# Side-chain replacements in a minibinder against PncC

A protein surface that mixes charged and nonpolar side chains poses a chemical problem. A binder has to cover the nonpolar parts while leaving each nearby charge with water or a suitable partner. The site considered here, on the nicotinamide-nucleotide amidohydrolase PncC from Alphaproteobacteria, is such a surface: it is largely helical, with leucine and isoleucine set among arginines and aspartates.

Target sequence: MLPDTFLARMPDALMRLRTAGRRIVTAESCTGGLLAASLTHAAGSSDVVAGGFVTYSNSMKHHTLGVSLNLLERHGAVSREVAAAMAQGALAHAPDANMAVSITGIAGPGGAVPDKPVGLVWFGTACGGQVDTVSHVFAGTRTEIRAQAVRIALSLLLDHADRLNAG

Starting minibinder, 70 residues: SISMFDILFAGLNPSERASFIKFLVALAKRVAKRGNKAMLRSMLAYLEKNRGDYDKKDVEELMRKIREAL

Predicted structure:
Amino acid sequence: MLPDTFLARMPDALMRLRTAGRRIVTAESCTGGLLAASLTHAAGSSDVVAGGFVTYSNSMKHHTLGVSLNLLERHGAVSREVAAAMAQGALAHAPDANMAVSITGIAGPGGAVPDKPVGLVWFGTACGGQVDTVSHVFAGTRTEIRAQAVRIALSLLLDHADRLNAG
Amino acid sequence: SISMFDILFAGLNPSERASFIKFLVALAKRVAKRGNKAMLRSMLAYLEKNRGDYDKKDVEELMRKIREAL
Repeated sequence: MLPDTFLARMPDALMRLRTAGRRIVTAESCTGGLLAASLTHAAGSSDVVAGGFVTYSNSMKHHTLGVSLNLLERHGAVSREVAAAMAQGALAHAPDANMAVSITGIAGPGGAVPDKPVGLVWFGTACGGQVDTVSHVFAGTRTEIRAQAVRIALSLLLDHADRLNAG
Repeated sequence: SISMFDILFAGLNPSERASFIKFLVALAKRVAKRGNKAMLRSMLAYLEKNRGDYDKKDVEELMRKIREAL
């Protein structure tokens, strides 16, 4: 789980998002809702967090977020393409949100395949018709990989917000 | 107020720190490409304050690259 010292920073994170006019929707897989839970830890989060999706299975990604079966078959759930589609799908299904962040990865201890090690997590962001992706391979236990993924997803949101606030 | 890095890295354990230096390398490259010198200075200040939390060789290389981009 995320430590109390991290959660104590959520009011600052929410203030930055609020000031930038961001209304966030999340699409989580391997993190199981930890990002949404972290963001909503702070009082007053409801004017920044529109909601979130936890699409753990491929069937849920397809039926809930509209991730195509072709992308899932061709690239697997933990991929640039699926992370992008998850973010786009979340934004499309959240009319009061203006930015989405997605997380799909291999938290372990199993689940590695050739070229996709335990700790590989793909992230997507969708905002204003633009979609971006990034990946990282995290070290540690299942719990630690999931927590690190939450921090990186938050960094994508805050990086975006800080650019808007500066400009 | 506190930096984005103070928010993100609150309460990291050692294995998480090892992973995050690679993230910081990737972030620094994107920030430098955008020309955002204020964020590069904020990253450098965070690294100078917290360098003991990271692999010495990795942090010194990253700090050198940030300074070159400034």

All structures here are modeled, and every effect on binding is an estimate that no experiment has tested.

In the starting model, the binder's first helix lays Met4, Ile7 and Leu8 against the target, and its second helix contributes Phe20, Phe23 and Arg34. Each mutant is made from the best design so far and compared with it.

## L8G and E16D

The mutant carrying L8G and E16D is a far poorer predicted binder, and the starting design stays. Binder Leu8 rests against target Leu154 and Ser155, with a backbone hydrogen bond to target Arg151, while binder Glu16, in helix 2, only grazes target Glu144. The mutant cannot be placed reliably on the target. Glycine removes the nonpolar side chain and tends to loosen helices, a plausible cause, although the shorter acid at position 16 may contribute.

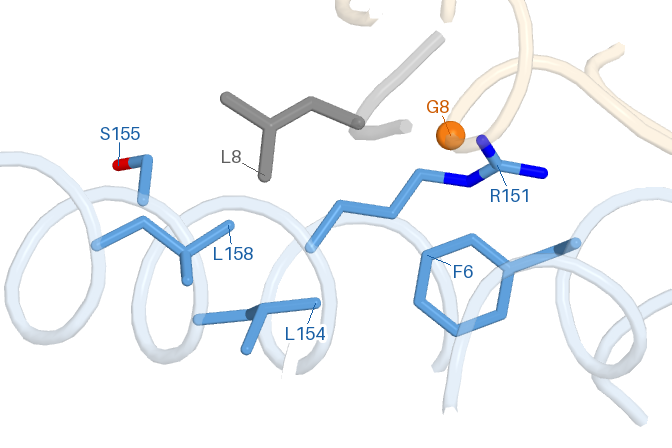
L8G laid onto the earlier design's pose, with the old side chain in gray, the new residue in orange and target residues, including Arg151, Leu154 and Ser155, in blue. Each close-up shows one of several predicted models, with close polar atoms joined by dashes; some don't hold up in repeat predictions, and the text doesn't count them.

## I2P and F9A

Together, I2P and F9A give a far better predicted binder, and both are carried forward. In the binder's opening loop, Pro2 keeps the isoleucine's contacts with target Arg9 and Asp12 and its backbone hydrogen bond to target Arg16. In helix 1, Ala9 brushes target Arg151 as lightly as phenylalanine does, and binder Phe20 loses contact with target Gln148 and Arg151. These contacts do not explain the gain. Proline may stiffen the loop, or alanine may remove poorly used bulk.

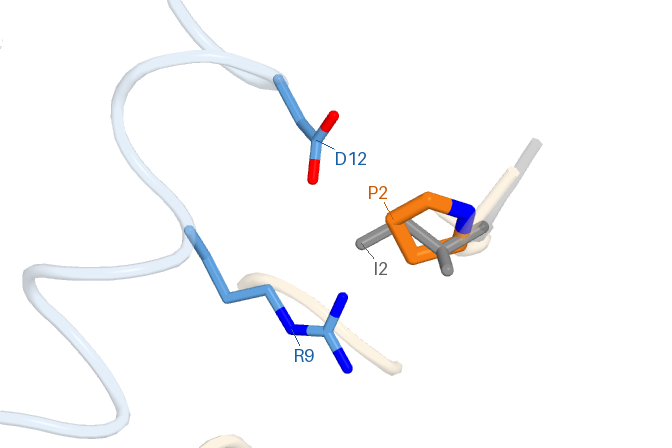
I2P beside target Arg9 and Asp12.

## L8Q and L12A

With L8Q and L12A, the design becomes a much poorer predicted binder, so neither is kept. Binder Leu8 normally covers target Leu154 and Ser155, and Leu12, in the following loop, leans on target Arg151. No dependable arrangement emerges for the mutant. A polar amide probably suits the target leucine badly, and alanine offers the arginine less surface, but the two effects cannot be separated.

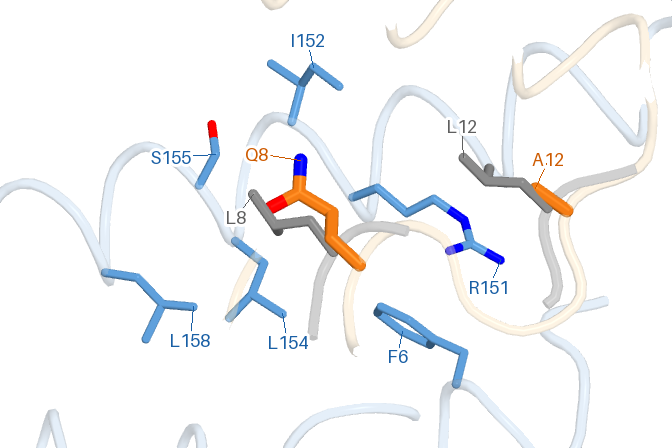
L8Q and L12A superimposed on the earlier pose, near target Arg151, Leu154 and Ser155.

## A26S

A26S makes neither a better nor a poorer predicted binder, and alanine stays. This position in binder helix 2 has no persistent contact with the target as either residue, which probably explains why an added hydroxyl matters so little.

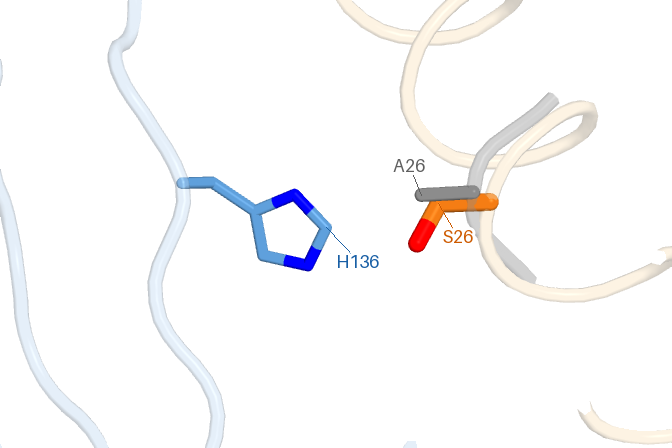
A26S, shown with target His136.

## E16Y and S19L

Pairing E16Y with S19L yields a far poorer predicted binder, which is set aside. In the best design so far, both helix 2 residues meet target Gln148: Glu16 lies against it and Ser19 forms a hydrogen bond. The mutant's placement is uncertain. Leucine cannot supply a side-chain hydrogen bond, and either larger residue might crowd this polar patch.

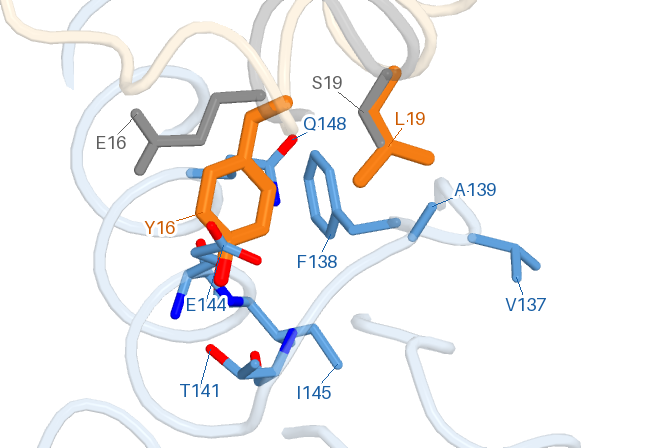
E16Y and S19L overlaid on the earlier pose, near target Glu144, Ile145 and Gln148.

## E16Q and K22E

The E16Q and K22E mutant is a poorer predicted binder and is not retained. Binder Gln16 gives up the glutamate's packing against target Gln148 and only skims target Glu144. Binder position 22, also in helix 2, stays in marginal contact with target His136 despite its reversed charge. The lost packing may matter, as may the altered charges along the helix.

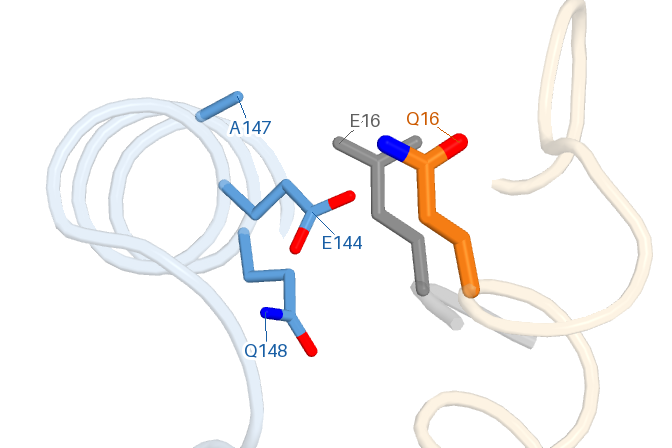
E16Q with target Glu144, Ala147 and Gln148.

## P2E and M4E

Introducing P2E and M4E produces a poorer predicted binder, so Pro2 and Met4 remain. Binder Glu2 keeps the backbone hydrogen bond to target Arg16 and trades proline's packing for a salt bridge to target Arg9. Where Met4 lies across target Ser155, Leu158 and Asp159, binder Glu4 pairs with target Arg16 but approaches the negative target Asp162. Elsewhere, binder Ile7 loses target Leu158, binder Ala10 gains target Arg9, and binder Arg30 pairs with target Asp159.

Salt bridges often yield little net energy, because both charges must shed water to form them. Here they may fail to repay the lost nonpolar packing.

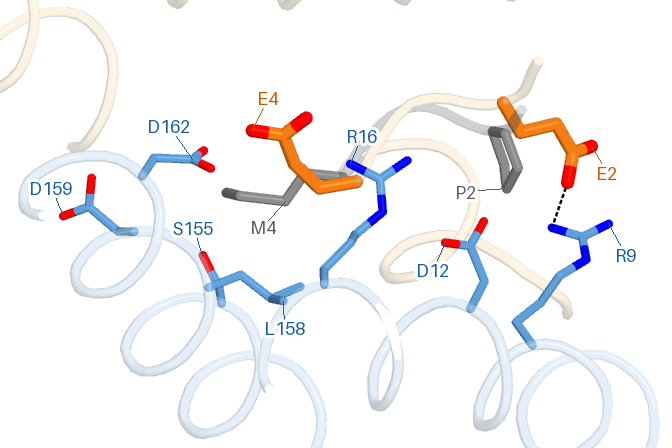
P2E and M4E among target Arg9, Arg16, Leu158 and Asp162.

## L27F and I66V

A better predicted binder results from L27F and I66V, and it becomes the best design so far. In binder helix 2, Leu27 makes no lasting target contact, whereas Phe27 reaches target Asp159. Position 66, in binder helix 4, stays out of contact. Binder Pro2 loses its packing with target Arg9, as does binder Met39 with target Asp159. The ring's longer reach is a reasonable explanation, though an effect of Val66 on the binder's fold cannot be excluded.

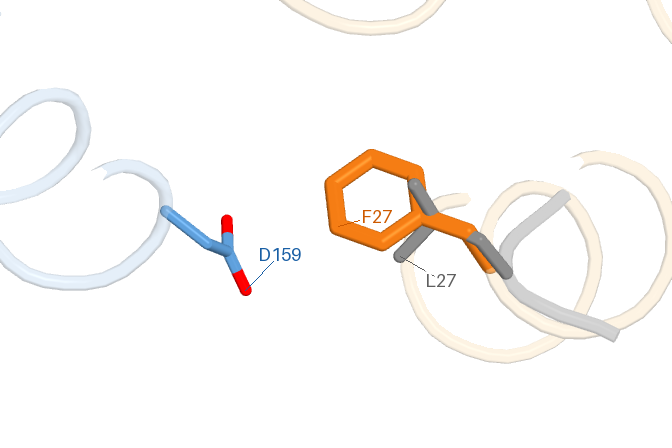
L27F next to target Asp159.

## N36D

On its own, N36D gives a better predicted binder and is carried forward. Asn36, in the loop before binder helix 3, has only glancing contact with target Arg163. Asp36 sits near target Asp159, a pairing of like charges that does not explain an improvement. However, binder Met39 regains its contact with that aspartate, so the replacement may act indirectly by settling the loop and the next helix.

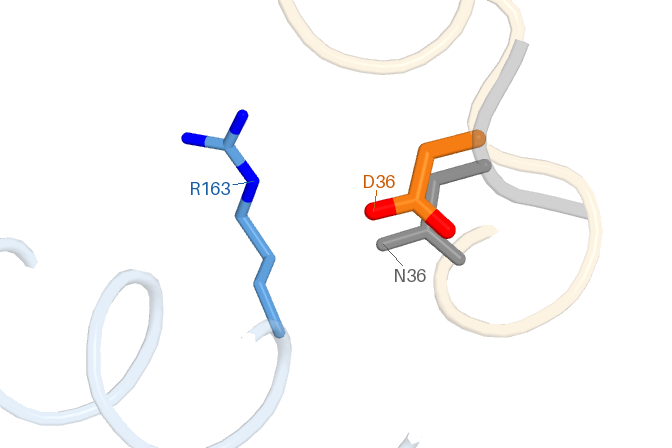
N36D, shown with target Arg163.

## M39Q

As a predicted binder, the M39Q mutant is about level with the best design so far, and methionine is retained. In binder helix 3, packing against target Asp159 gives way to hydrogen bonds with target Asp159 and Asp162. The new bonds may roughly offset the lost packing and the cost of dehydrating an amide.

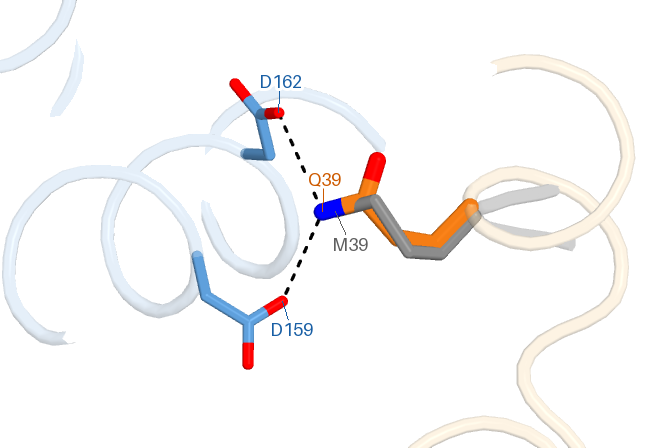
M39Q beside target Asp159 and Asp162.

## M4Y and M39S

M4Y combined with M39S makes a much poorer predicted binder, and both are dropped. Binder Met4 spans target Ser155, Leu158 and Asp159, and binder Met39 meets the same aspartate. Modeling gives no trustworthy complex for the mutant. A rigid tyrosine ring may not fit where flexible methionine does, and serine may be too short to substitute at position 39.

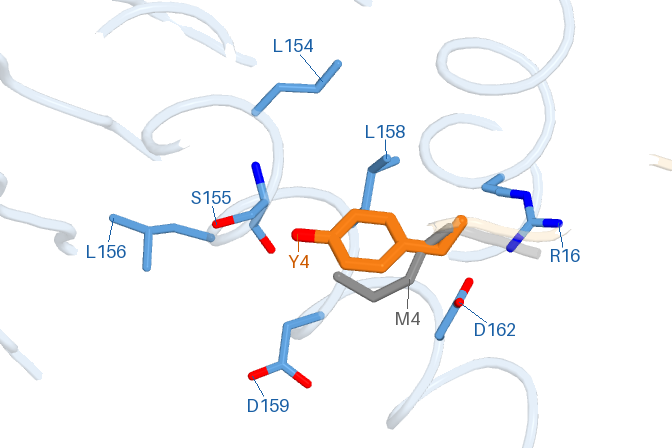
M4Y placed on the earlier pose, among target Arg16, Ser155, Leu158 and Asp159.

## L8I

L8I leaves predicted binding essentially unchanged, so leucine stays. Binder Ile8 preserves both the packing against target Leu154 and Ser155 and the backbone hydrogen bond to target Arg151. The position appears to accept different branching when size and nonpolar character are conserved.

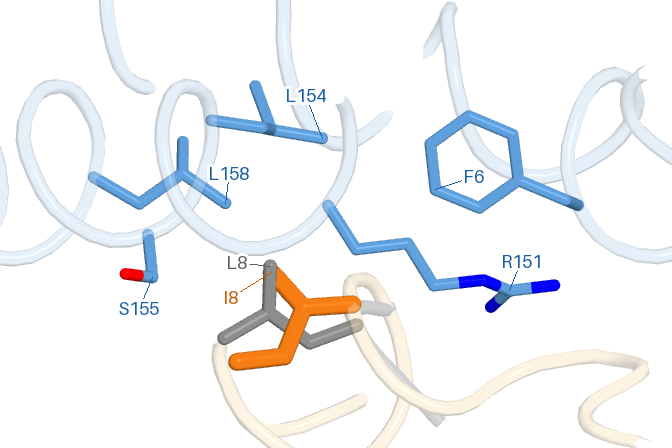
L8I with target Phe6, Arg151, Leu154 and Ser155.

## L8Y and L12Y

The replacements L8Y and L12Y create a far poorer predicted binder and are discarded. The binder's original leucines lie against target Arg151, Leu154 and Ser155, but where the tyrosines would sit is unresolved. Their rings may be too large or their hydroxyls poorly accommodated. Alongside the earlier mutants, this suggests a preference for medium-sized nonpolar residues in this region.

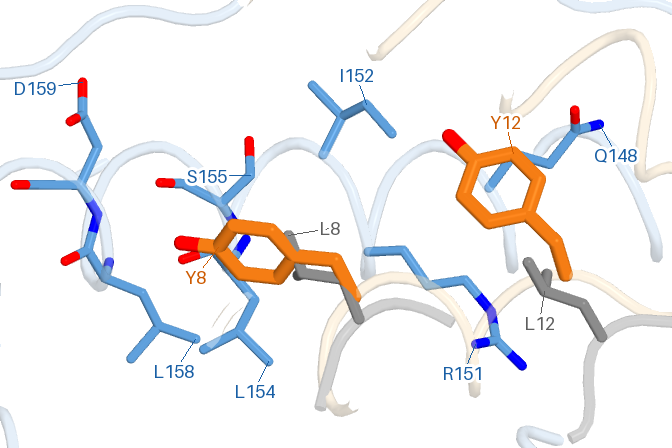
L8Y and L12Y mapped onto the earlier pose, near target Arg151, Ile152, Leu154 and Ser155.

## A10V and L12M

With A10V and L12M, the mutant is a comparable predicted binder, and the best design so far stands. In the loop after binder helix 1, Val10 keeps the backbone hydrogen bond to target Arg151 and adds packing with target Thr5 and Phe6, while Met12 takes over leucine's contact with that arginine. Binder Asn13, Glu16 and Phe20 gain contacts with target Glu144, Gln148 and Ile152, respectively, and binder Ile7 loses target Ala13. Added contacts need not improve the prediction.

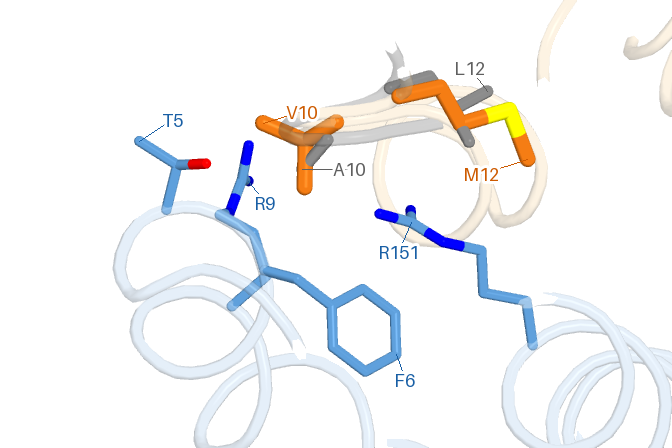
A10V and L12M with target Thr5, Phe6, Arg9 and Arg151.

## E16R and M39N

A far poorer predicted binder comes from E16R and M39N, and neither is adopted. Beforehand, binder Glu16 lightly touches target Glu144 and binder Met39 rests on target Asp159. Arginine might seem a good partner for the target glutamate, yet the mutant finds no convincing position. The contacts do not reveal which replacement is responsible.

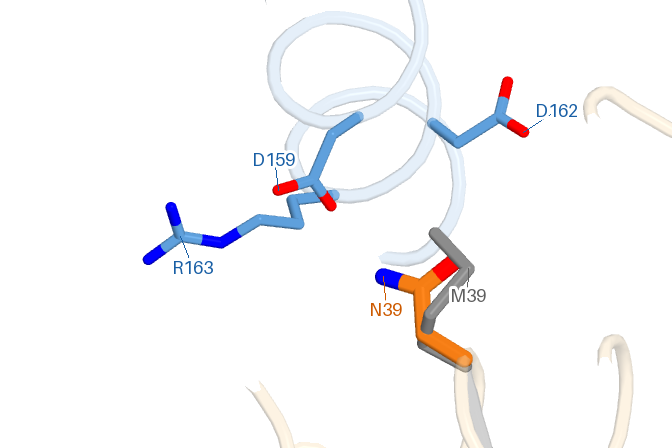
M39N set onto the earlier pose, near target Asp159, Asp162 and Arg163.

## N13F

The single replacement N13F makes a much poorer predicted binder, so asparagine remains. Binder Asn13, in the loop before helix 2, scarcely reaches target Glu144, and the mutant has no well-defined placement. So slight a contact does not explain the loss. Asparagine often caps the start of a helix, and phenylalanine could not fill such a role.

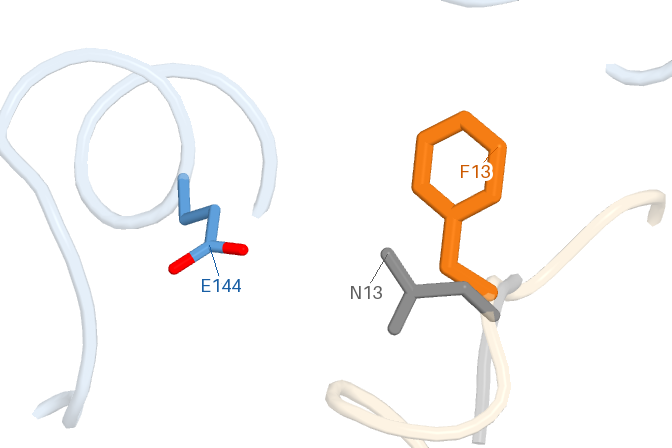
N13F overlaid on the earlier pose beside target Glu144.

## R34A and M39G

Shortening side chains through R34A and M39G gives a poorer predicted binder, which is not kept. Binder Arg34 forms a salt bridge with target Asp159 and lies against target Arg163 despite their like charges, while binder Met39 also contacts the aspartate. Neither Ala34 nor Gly39 maintains a target contact. Uncovering this patch probably accounts for the decline, although glycine could also weaken helix 3.

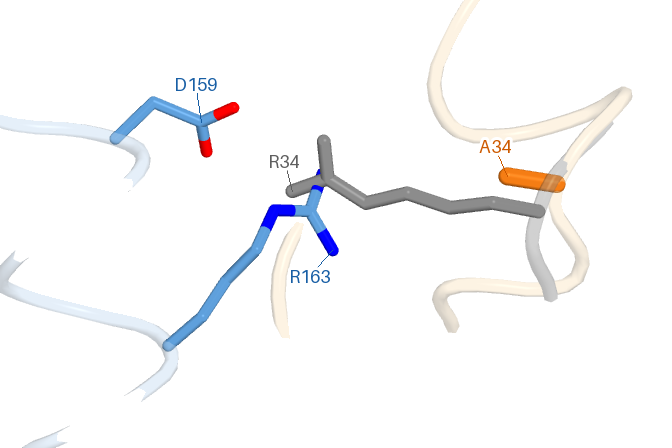
R34A with target Asp159 and Arg163.

## A10E

The A10E mutant is about as good a predicted binder as the best design so far, and alanine stays. Binder Glu10 retains the backbone hydrogen bond to target Arg151, lies against target Thr5, Phe6 and Arg9, and forms a salt bridge with that last residue. Binder Ile7 loses target Ala13. Alanine, valine and glutamate all keep the backbone bond, which may matter more here than the side chain.

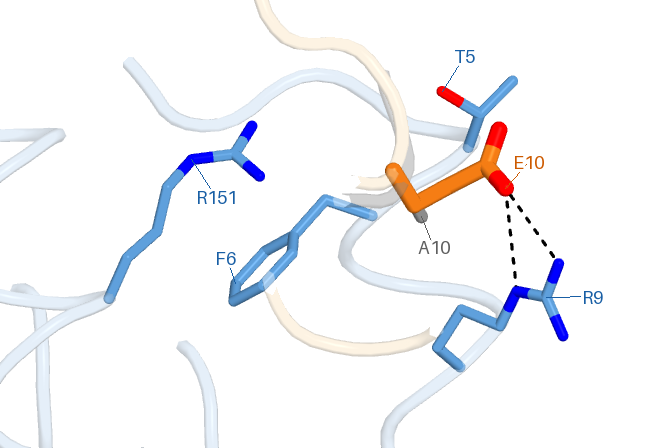
A10E among target Thr5, Phe6, Arg9 and Arg151.

## I2P, F9A, L27F, N36D and I66V together

The best design overall is the one reached with N36D, which also carries I2P, F9A, L27F and I66V. It is a far better predicted binder than the start, and its interface is modeled with confidence.

Final sequence: SPSMFDILAAGLNPSERASFIKFLVAFAKRVAKRGDKAMLRSMLAYLEKNRGDYDKKDVEELMRKVREAL

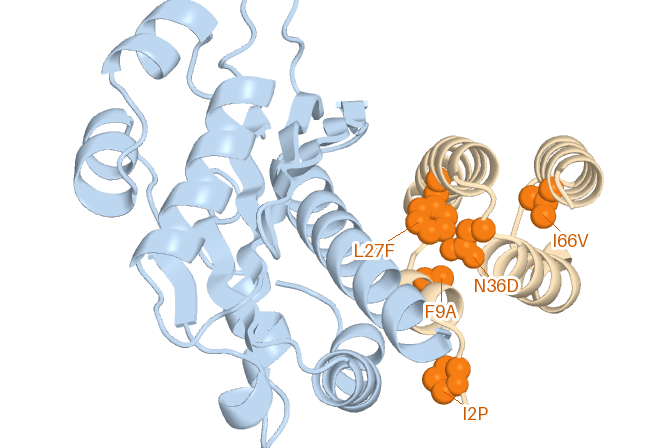
The whole final complex, with the target in pale blue, the binder in pale orange and the side chains that differ from the start as orange spheres.

## What this target wants from a binder

The predictions favor a nonpolar face of moderate bulk. Binder Met4 and Ile7 cover target Leu158 and its neighbors, leucine or isoleucine at position 8 meets target Leu154 and Ser155, and leucine or methionine at position 12 meets target Arg151. Backbone hydrogen bonds tie binder positions 8 and 10 to target Arg151, and position 2 to target Arg16. Binder Pro2 and Ala9 are favored as a pair.

Around target Asp159, the models favor binder side chains with reach: arginine at 34, phenylalanine at 27 (tested only with Val66), and methionine or glutamine at 39. At the margins they favor binder Asn13 and Asp36 and, less certainly, Glu16 and Ser19 near target Glu144 and Gln148.

The predictions argue against phenylalanine at binder position 13. On the weaker evidence of paired replacements, they also argue against glycine, glutamine or tyrosine at 8, alanine or tyrosine at 12, short residues at 34 and 39, and exchanging the packing of Met4 for a charge or a large ring.